# Editing a nanobody against a winged helix-turn-helix regulator

This site asks a binder to handle two kinds of chemistry at once. A mostly helical surface displays phenylalanines among glutamines, a histidine and charged residues. Covering the rings can pay off, but burying their polar neighbours without a hydrogen-bonding partner has a cost.

The target is a winged helix-turn-helix transcriptional regulator from Bacteroidota, possibly just one domain of it, and the binder is a 124-residue nanobody. Nothing here is measured in a lab: the structures and the effect of every edit are computed.

Target sequence: MRRDVFQAIADPTRRQILMSLTRERKPVNALADQFEMTRQAVSFHLKFLQECGVISEEQEGRERFCQLEADKLSDVADWIEPFRKL

Starting nanobody: EVQLVESGGGLVRAGGSLRLSCAASLRTYTFSSLDYGWFRQDPGKEREFVAAIYSIGNSTSYPDSVKGRFTISKDNARNAVYLQMNNLKPEDTAVYYCAVMIPNPRLGRSQLYWGQGTQVTVSS

Structure prediction before any mutation:
Amino acid sequence: MRRDVFQAIADPTRRQILMSLTRERKPVNALADQFEMTRQAVSFHLKFLQECGVISEEQEGRERFCQLEADKLSDVADWIEPFRKL
Amino acid sequence: EVQLVESGGGLVRAGGSLRLSCAASLRTYTFSSLDYGWFRQDPGKEREFVAAIYSIGNSTSYPDSVKGRFTISKDNARNAVYLQMNNLKPEDTAVYYCAVMIPNPRLGRSQLYWGQGTQVTVSS
């Protein structure tokens, strides 16, 4: 079941996670270390982001990597664009 | 100050059902504005995600291992979170923890706060 992409970006921690993924995909451990958060706290947010379709997970060996699905964020960009001229 | 108190754990035979409750005491935050979850833990292992209910839209999330069998819900009038567990399996045996995600807008981060846990044991 897919959730609204605007819900994905409503939380500041989730926005920071998405920004971190713009450069490269990352395993959950790396995100936890980067934000000084427990694995459980990061997983809580990652599950929400996955339900929104803005990230995906890929298994490589023993690691699960999270990667950005940037094309879903274009809906946000399209919604914002009219406000930029005001 | 945040306090979470779990209840409803116990012994149940495989295939049975159990309902966990989590009473939240919150001073600074409105109960309905926060995100809640359930985690579980086997001895010597990390706590694992079981269910979440998010304040926005009351949407829920579950891992595949419990999807279709477990249901998280909340009662805003009673400041309570619930986990209905159906078709229980021996693999569901664990200590179950209620959790709440508390935002810190100054730092731009959120942290999980935990209850003390309630034991669920599923016998074959």
């Amino acid at each position: 079941m897919r959730r609204d992409v605007f819900q994905a970006i409503a939380d500041p921690t989730r926005r920071q996670i998405l920004m971190s993924l713009t450069r490269e995909r990352k395993p959950v451990n790396a995100l936890a270390d980067q934000f000084e958060m427990t694995r459980q706290a990061v997983s809580f947010h990652l599950k929400f982001l996955q339900e929104c379709g803005v990230i995906s997970e890929e298994q490589e060996g023993r690691e699960r990597f999270c990667q950005l699905e940037a094309d879903k964020l274009s809906d946000v960009a399209d919604w914002i664009e009219p406000f930029r001229k005001l | 100050e945040v306090q979470l108190v779990e209840s409803g754990g116990g012994l149940v035979r495989a295939g049975g059902s159990l309902r966990l409750s989590c009473a939240a005491s919150l001073r600074t935050y409105t109960f309905s504005s926060l995100d809640y979850g359930w985690f579980r833990q086997d001895p010597g292992k990390e706590r694992e995600f079981v269910a979440a209910i998010y304040s926005i839209g009351n949407s829920t999330s579950y891992p595949d291992s419990v999807k279709g069998r477990f249901t998280i819900s909340k009662d805003n009038a009673r400041n309570a979170v619930y986990l209905q567990m159906n078709n229980l399996k021996p693999e569901d045996t664990a200590v179950y923890y209620c959790a709440v995600m508390i935002p810190n807008p100054r730092l731009g981060r959120s942290q999980l706060y935990w209850g003390q846990g309630t034991q669920v044991t599923v016998s074959s």

Numbering is sequential along each chain, with no antibody scheme. In the starting model, nanobody residues D35, F39, A52, Y54 and M101 surround target F44, while framework residues F39, R47 and W114 join CDR3's L112 around target Q40. Each step edits the current lead, initially this sequence, and is compared with it.

## Step 1: G108T

Predicted affinity is essentially unchanged. In CDR3, the backbone of G108 hydrogen-bonds to target Q16, whereas threonine lacks that bond and only grazes target T13. The bond apparently contributes little, and the starting design remains the current lead.

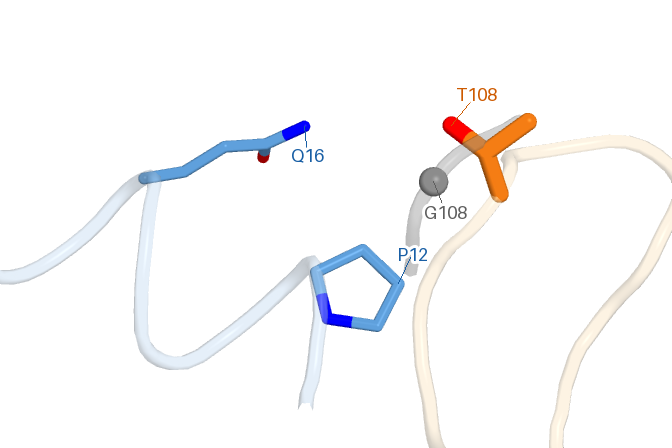
G108T near target P12 and Q16, with the old side chain in gray, the new one in orange and target residues in blue. The close-ups each come from a single predicted structure, whose polar contacts are dashed; the text goes by what most predictions agree on, which may be fewer bonds.

## Step 2: S110A+L112I

This variant is expected to be a weaker binder and is dropped. In CDR3, S110 makes a backbone hydrogen bond to target T13, and L112 rests against target Q40 and A41. The variant has no reliable modelled pose. Alanine removes a hydroxyl and isoleucine moves a branch closer to the backbone, but their effects cannot be separated.

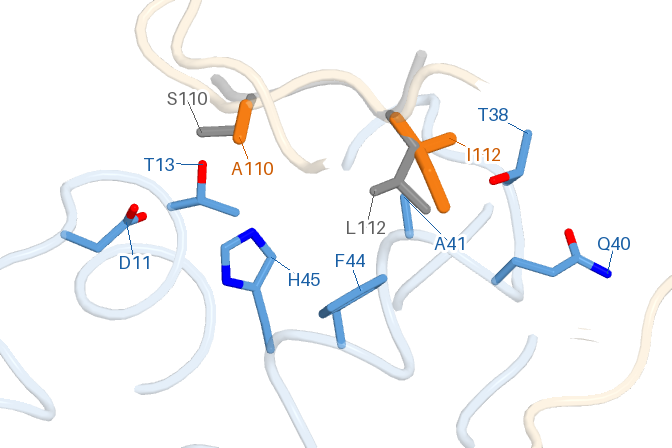
S110A+L112I with target D11, T13, Q40, A41 and F44.

## Step 3: P103L

Predicted affinity is higher. Proline at this CDR3 position has no consistent target contact, while leucine reaches target P12, a suitable nonpolar partner. Nanobody S110 also gains contact with target H45, so replacing the rigid proline may help the loop settle as well. P103L enters the current lead.

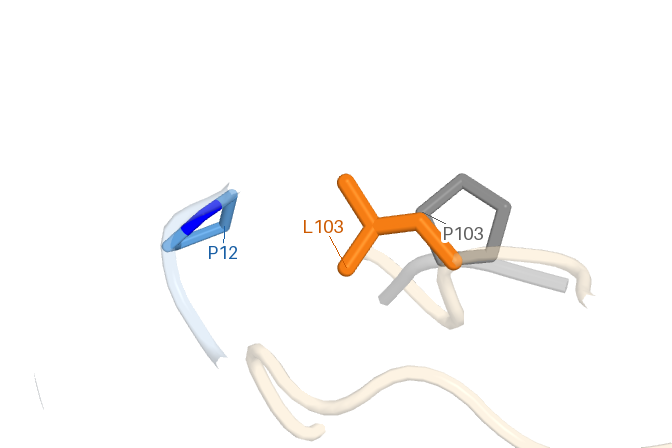
P103L beside target P12.

## Step 4: D35M+L103K

The calculation strongly disfavors this pair. D35 in CDR1 lies against target F44, and L103 against target P12. The edits remove a charge beside the ring and add one beside the proline, and the complex is no longer predicted with confidence. Either could be responsible, and neither is kept.

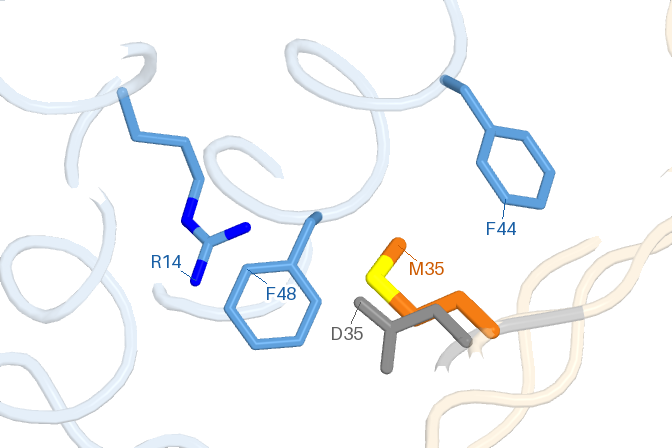
D35M with target R14, F44 and F48.

## Step 5: M101G

Predicted affinity is much lower. M101 in CDR3 spans target A41, F44 and H45, where a flexible, nonpolar side chain can mould itself to two rings. Glycine yields no dependable pose, probably because it empties that space and loosens the loop. Methionine stays.

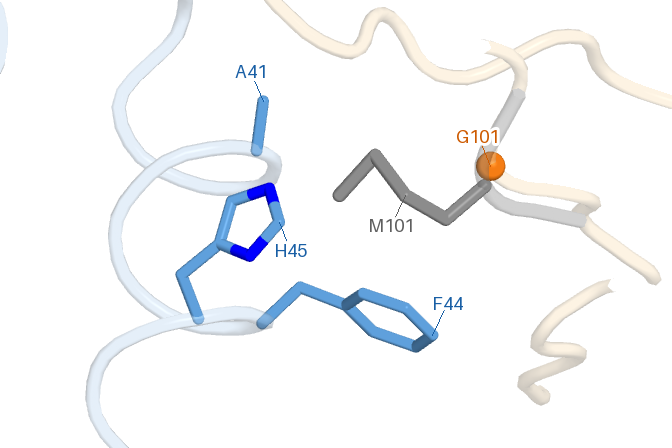
M101G with target A41, F44 and H45.

## Step 6: G37Y+I56F+S61N+M101Y

The result is expected to be a far weaker binder. On the nanobody, G37 skims target F44, I56 meets target Q7, S61 meets target E51, and M101 covers target A41, F44 and H45. No trustworthy pose emerges. Crowding from three new rings is plausible, though no single edit can be blamed, and all four are discarded.

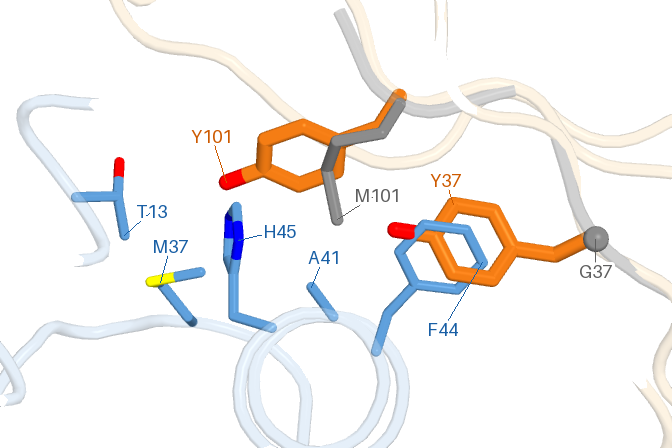
M101Y and G37Y laid onto the earlier pose, with target A41, F44 and H45.

## Step 7: I56L+N58T

The calculation is about neutral on these CDR2 edits. Leucine touches target Q7 just as isoleucine does, and position 58 has no lasting contact either way. Nanobody Y54 loses its hydrogen bond to the backbone of target F44 at no evident net cost, suggesting that bond is dispensable. The current lead is unchanged.

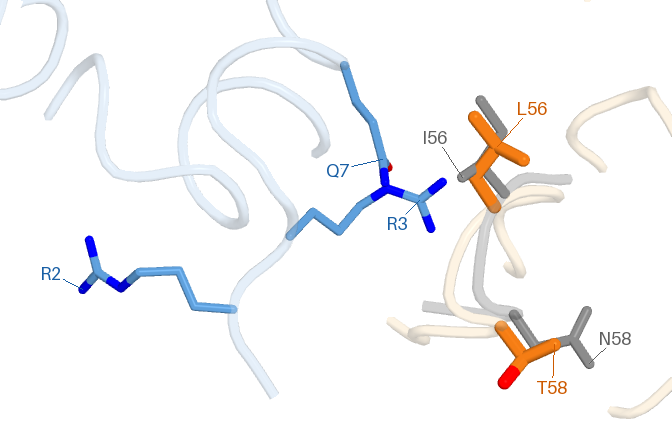
I56L+N58T with target R2, R3 and Q7.

## Step 8: L112S

Predicted affinity falls sharply. In the current lead, L112 fits against target Q40, A41 and F44. With serine, the binder cannot be placed reliably. A small polar group presumably leaves this largely nonpolar niche unfilled, so leucine is retained.

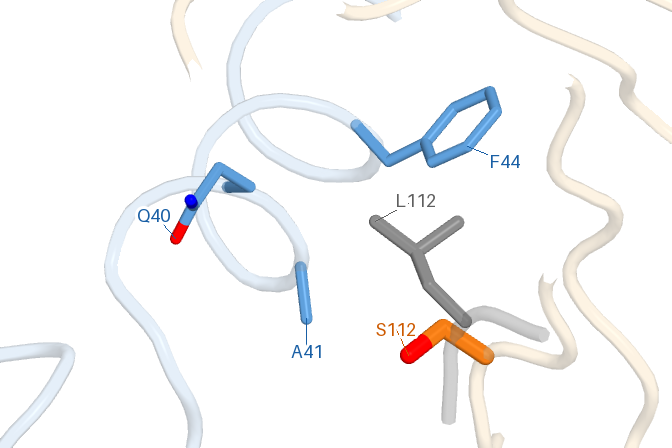
L112S with target Q40, A41 and F44.

## Step 9: Y54F+S59T+P105E+Q111E

This combination is favored by the calculation. In CDR2, Y54 lies against target F44 and F48 and hydrogen-bonds to their backbone. Phenylalanine gives up those bonds, keeps both ring contacts and adds target K47. Position 59 moves from target R2 to target E51.

In CDR3, position 105 stays clear of the target, while E111 reaches target M37, a contact glutamine lacks. Nanobody D35 gains target F48, and S110 loses target H45. Closer nonpolar packing may explain the gain, but no edit is isolated. All four carry forward.

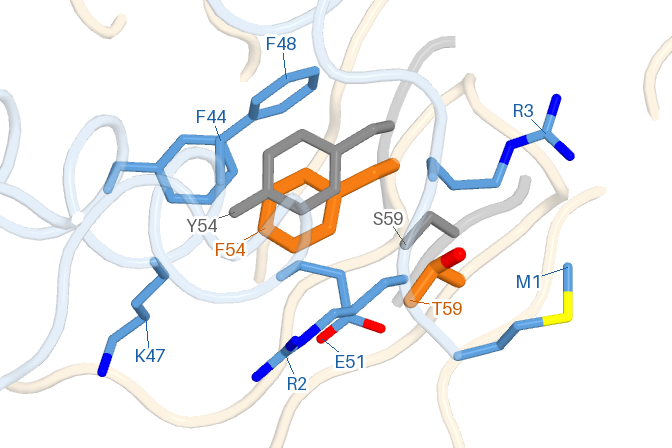
Y54F and S59T with target R2, F44, K47, F48 and E51.

## Step 10: G57L+S110R

Predicted affinity is much higher. G57 in CDR2 only brushes target R3, whereas leucine nestles among target D4, Q7, F48 and C52, extending the nonpolar interface. In CDR3, S110 hydrogen-bonds to target D11 and, through its backbone, to target T13. Arginine replaces these with a salt bridge to D11.

Both changes make chemical sense, and their shares of the gain are unknown. Nanobody L103 loses target P12, so that contact is apparently not essential here. Both edits join the current lead.

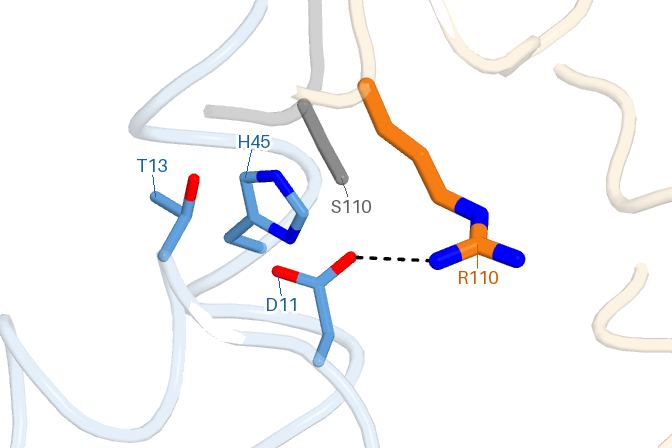
S110R with target D11, T13 and H45.

## Step 11: F54Q

This variant is expected to be a much weaker binder. F54 contacts target F44, K47, F48 and E51, and glutamine leaves the pose uncertain. Since tyrosine and phenylalanine both support a modelled complex, the likely requirement is a broad aromatic face against the target's rings. F54 stays.

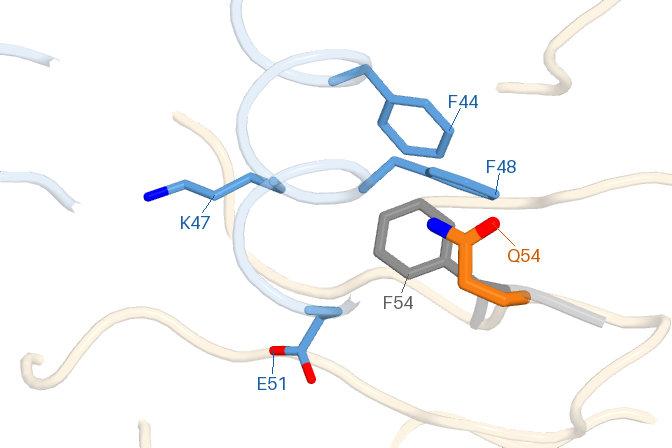
F54Q laid onto the earlier pose, with target F44, K47, F48 and E51.

## Step 12: L112F

The edit is strongly disfavored by the calculation. Phenylalanine touches the same target residues as leucine, Q40, A41 and F44, so the contacts do not explain the drop. Taken with serine's result, it suggests that this niche selects for size and shape as well as hydrophobicity. Leucine remains.

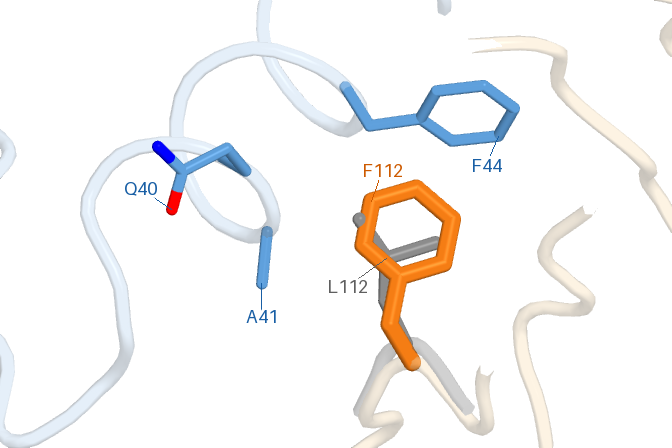
L112F with target Q40, A41 and F44.

## Step 13: R109N+R110T

Predicted affinity is lower. In CDR3, R109 hydrogen-bonds to the backbone of target E36, while asparagine instead leans on target M37. T110 trades the salt bridge to target D11 for a hydrogen bond, touches target H45, and makes backbone hydrogen bonds to target T13 and H45.

Farther away, nanobody D35 loses target F44 and S61 loses target E51. The new hydrogen bonds seem not to repay these losses and the removal of two positive charges near acidic residues. Both arginines are kept.

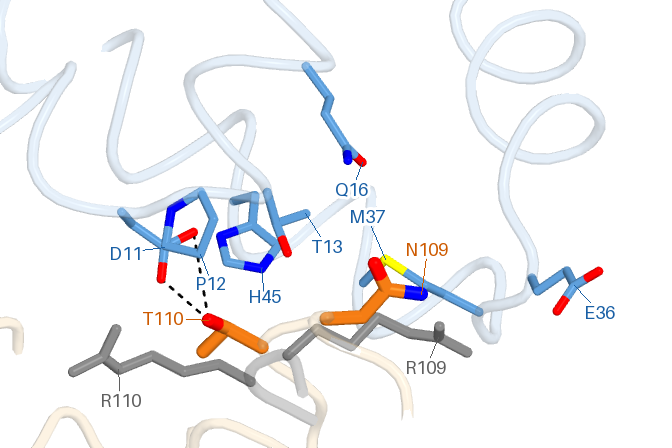
R109N+R110T with target D11, T13, E36, M37 and H45.

## Step 14: L57G+N58G+T59S+E111Y

The calculation disfavors this set by a wide margin. L57 contacts target D4, Q7, F48 and C52, and T59 contacts target E51. N58 has no stable partner, and E111 now only skims target M37. The variant has no credible pose. Losing leucine probably hurts, but earlier designs dock with G57 and S59, so the other edits may matter too. Nothing carries forward.

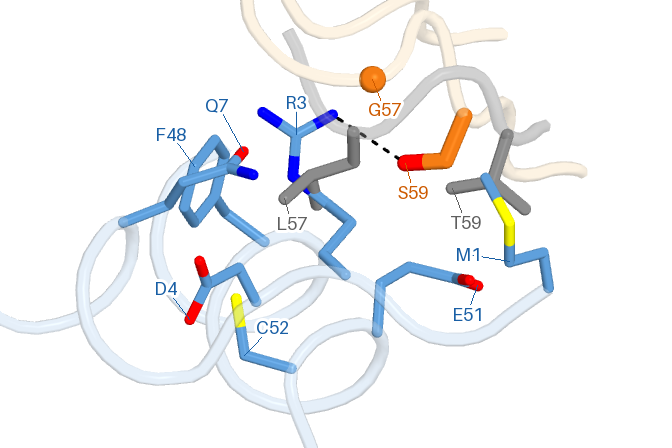
L57G and T59S with target D4, Q7, F48, E51 and C52.

## Step 15: G37D+T59S+E111S+L112F

Predicted affinity is far lower. Nanobody G37 and E111 lightly touch target F44 and M37, respectively, T59 meets target E51, and L112 sits against target Q40, A41 and F44. The model cannot settle on a pose. L112F is already costly alone, and an aspartate beside the target's ring may add to the penalty. The current lead stands.

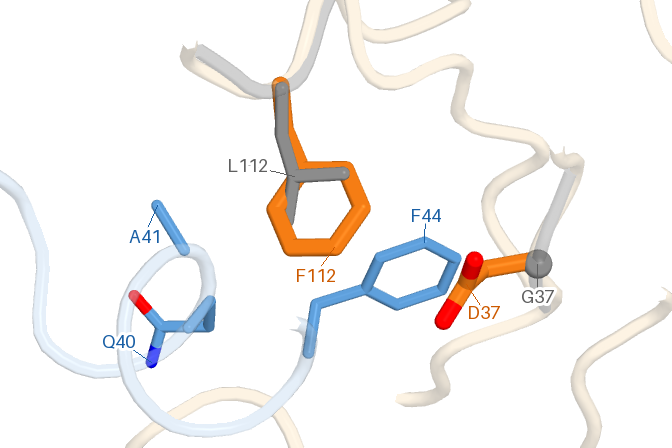
L112F and G37D laid onto the earlier pose, with target Q40, A41 and F44.

## Step 16: I56L+L57Y+T59A+S61R

This CDR2 variant is expected to be a far weaker binder. Position 56 shifts from target Q7 and F48 to target D4. Tyrosine at 57 loses leucine's close fit and only grazes target R2 and D4, while A59 still touches target E51.

R61 turns serine's hydrogen bond to target E51 into a salt bridge and reaches target K47 and Q50. Nanobody R110 also gains packing against target D11. These additions apparently cannot offset the withdrawal of two side chains from target F48, and the set is discarded.

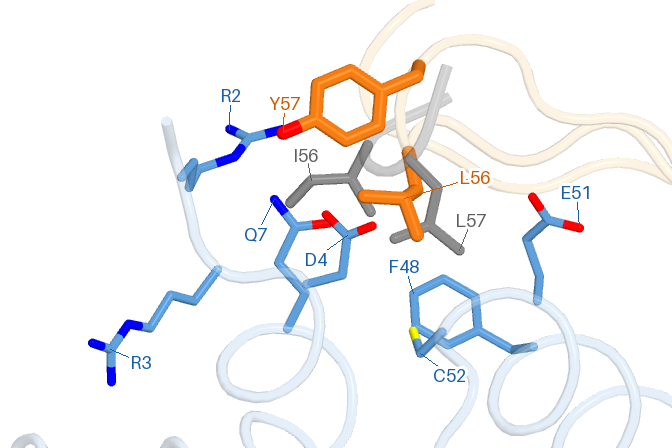
L57Y and I56L with target R2, D4, Q7, F48 and C52.

## Step 17: D35A+G37K+A52S+I56V

Predicted affinity drops steeply. Nanobody D35 and A52 flank target F44, G37 lies at its edge, and I56 covers target Q7 and F48. No convincing pose remains. A lysine and a hydroxyl near F44, together with shorter side chains at 35 and 56, could spoil the packing, but the cause is unresolved. None is kept.

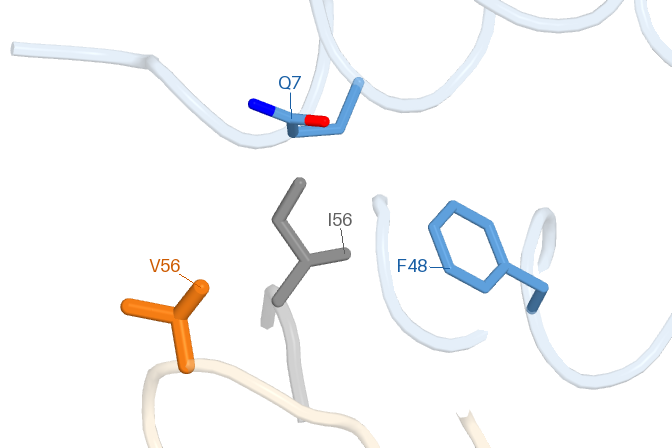
I56V laid onto the earlier pose, with target Q7 and F48.

## What the predictions favor at this site

The best design comes from step 10 and carries Y54F+G57L+S59T+P103L+P105E+S110R+Q111E. Its interface is modelled with confidence, and its predicted affinity is much higher than at the start.

Final nanobody: EVQLVESGGGLVRAGGSLRLSCAASLRTYTFSSLDYGWFRQDPGKEREFVAAIFSILNTTSYPDSVKGRFTISKDNARNAVYLQMNNLKPEDTAVYYCAVMILNERLGRRELYWGQGTQVTVSS

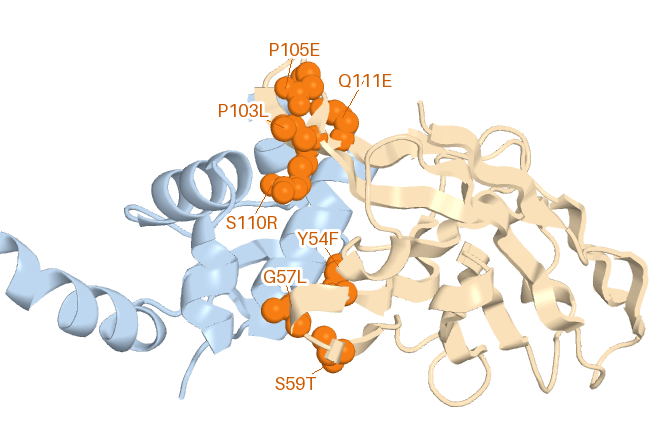
The final complex, with the target in pale blue, the binder in pale orange and side chains that differ from the start as orange spheres.

The predictions favor well-fitted nonpolar cover over target F44 and F48. Single edits give the clearest evidence, supporting an aromatic ring at nanobody position 54, a substantial side chain such as methionine at 101, and leucine at 112. Leucine at 103 helps when introduced, though its direct contact does not last. Nanobody F39, R47 and W114 hold target Q40 but are never varied.

Combined edits support leucine at 57, beside I56, to cover target Q7, F48 and C52. They also favor polar partners at the rim: nanobody R110 for target D11, R109 for the backbone of target E36, and S61 for target E51.

The calculation disfavors removing the side chain at 101, replacing the ring at 54 with glutamine, and putting serine or phenylalanine at 112. Sets that add bulk or charge at 37, beside target F44, also fare badly, although that edit is never isolated. Above all, avoid trading the fit around the two target phenylalanines for extra polar contacts at the edge.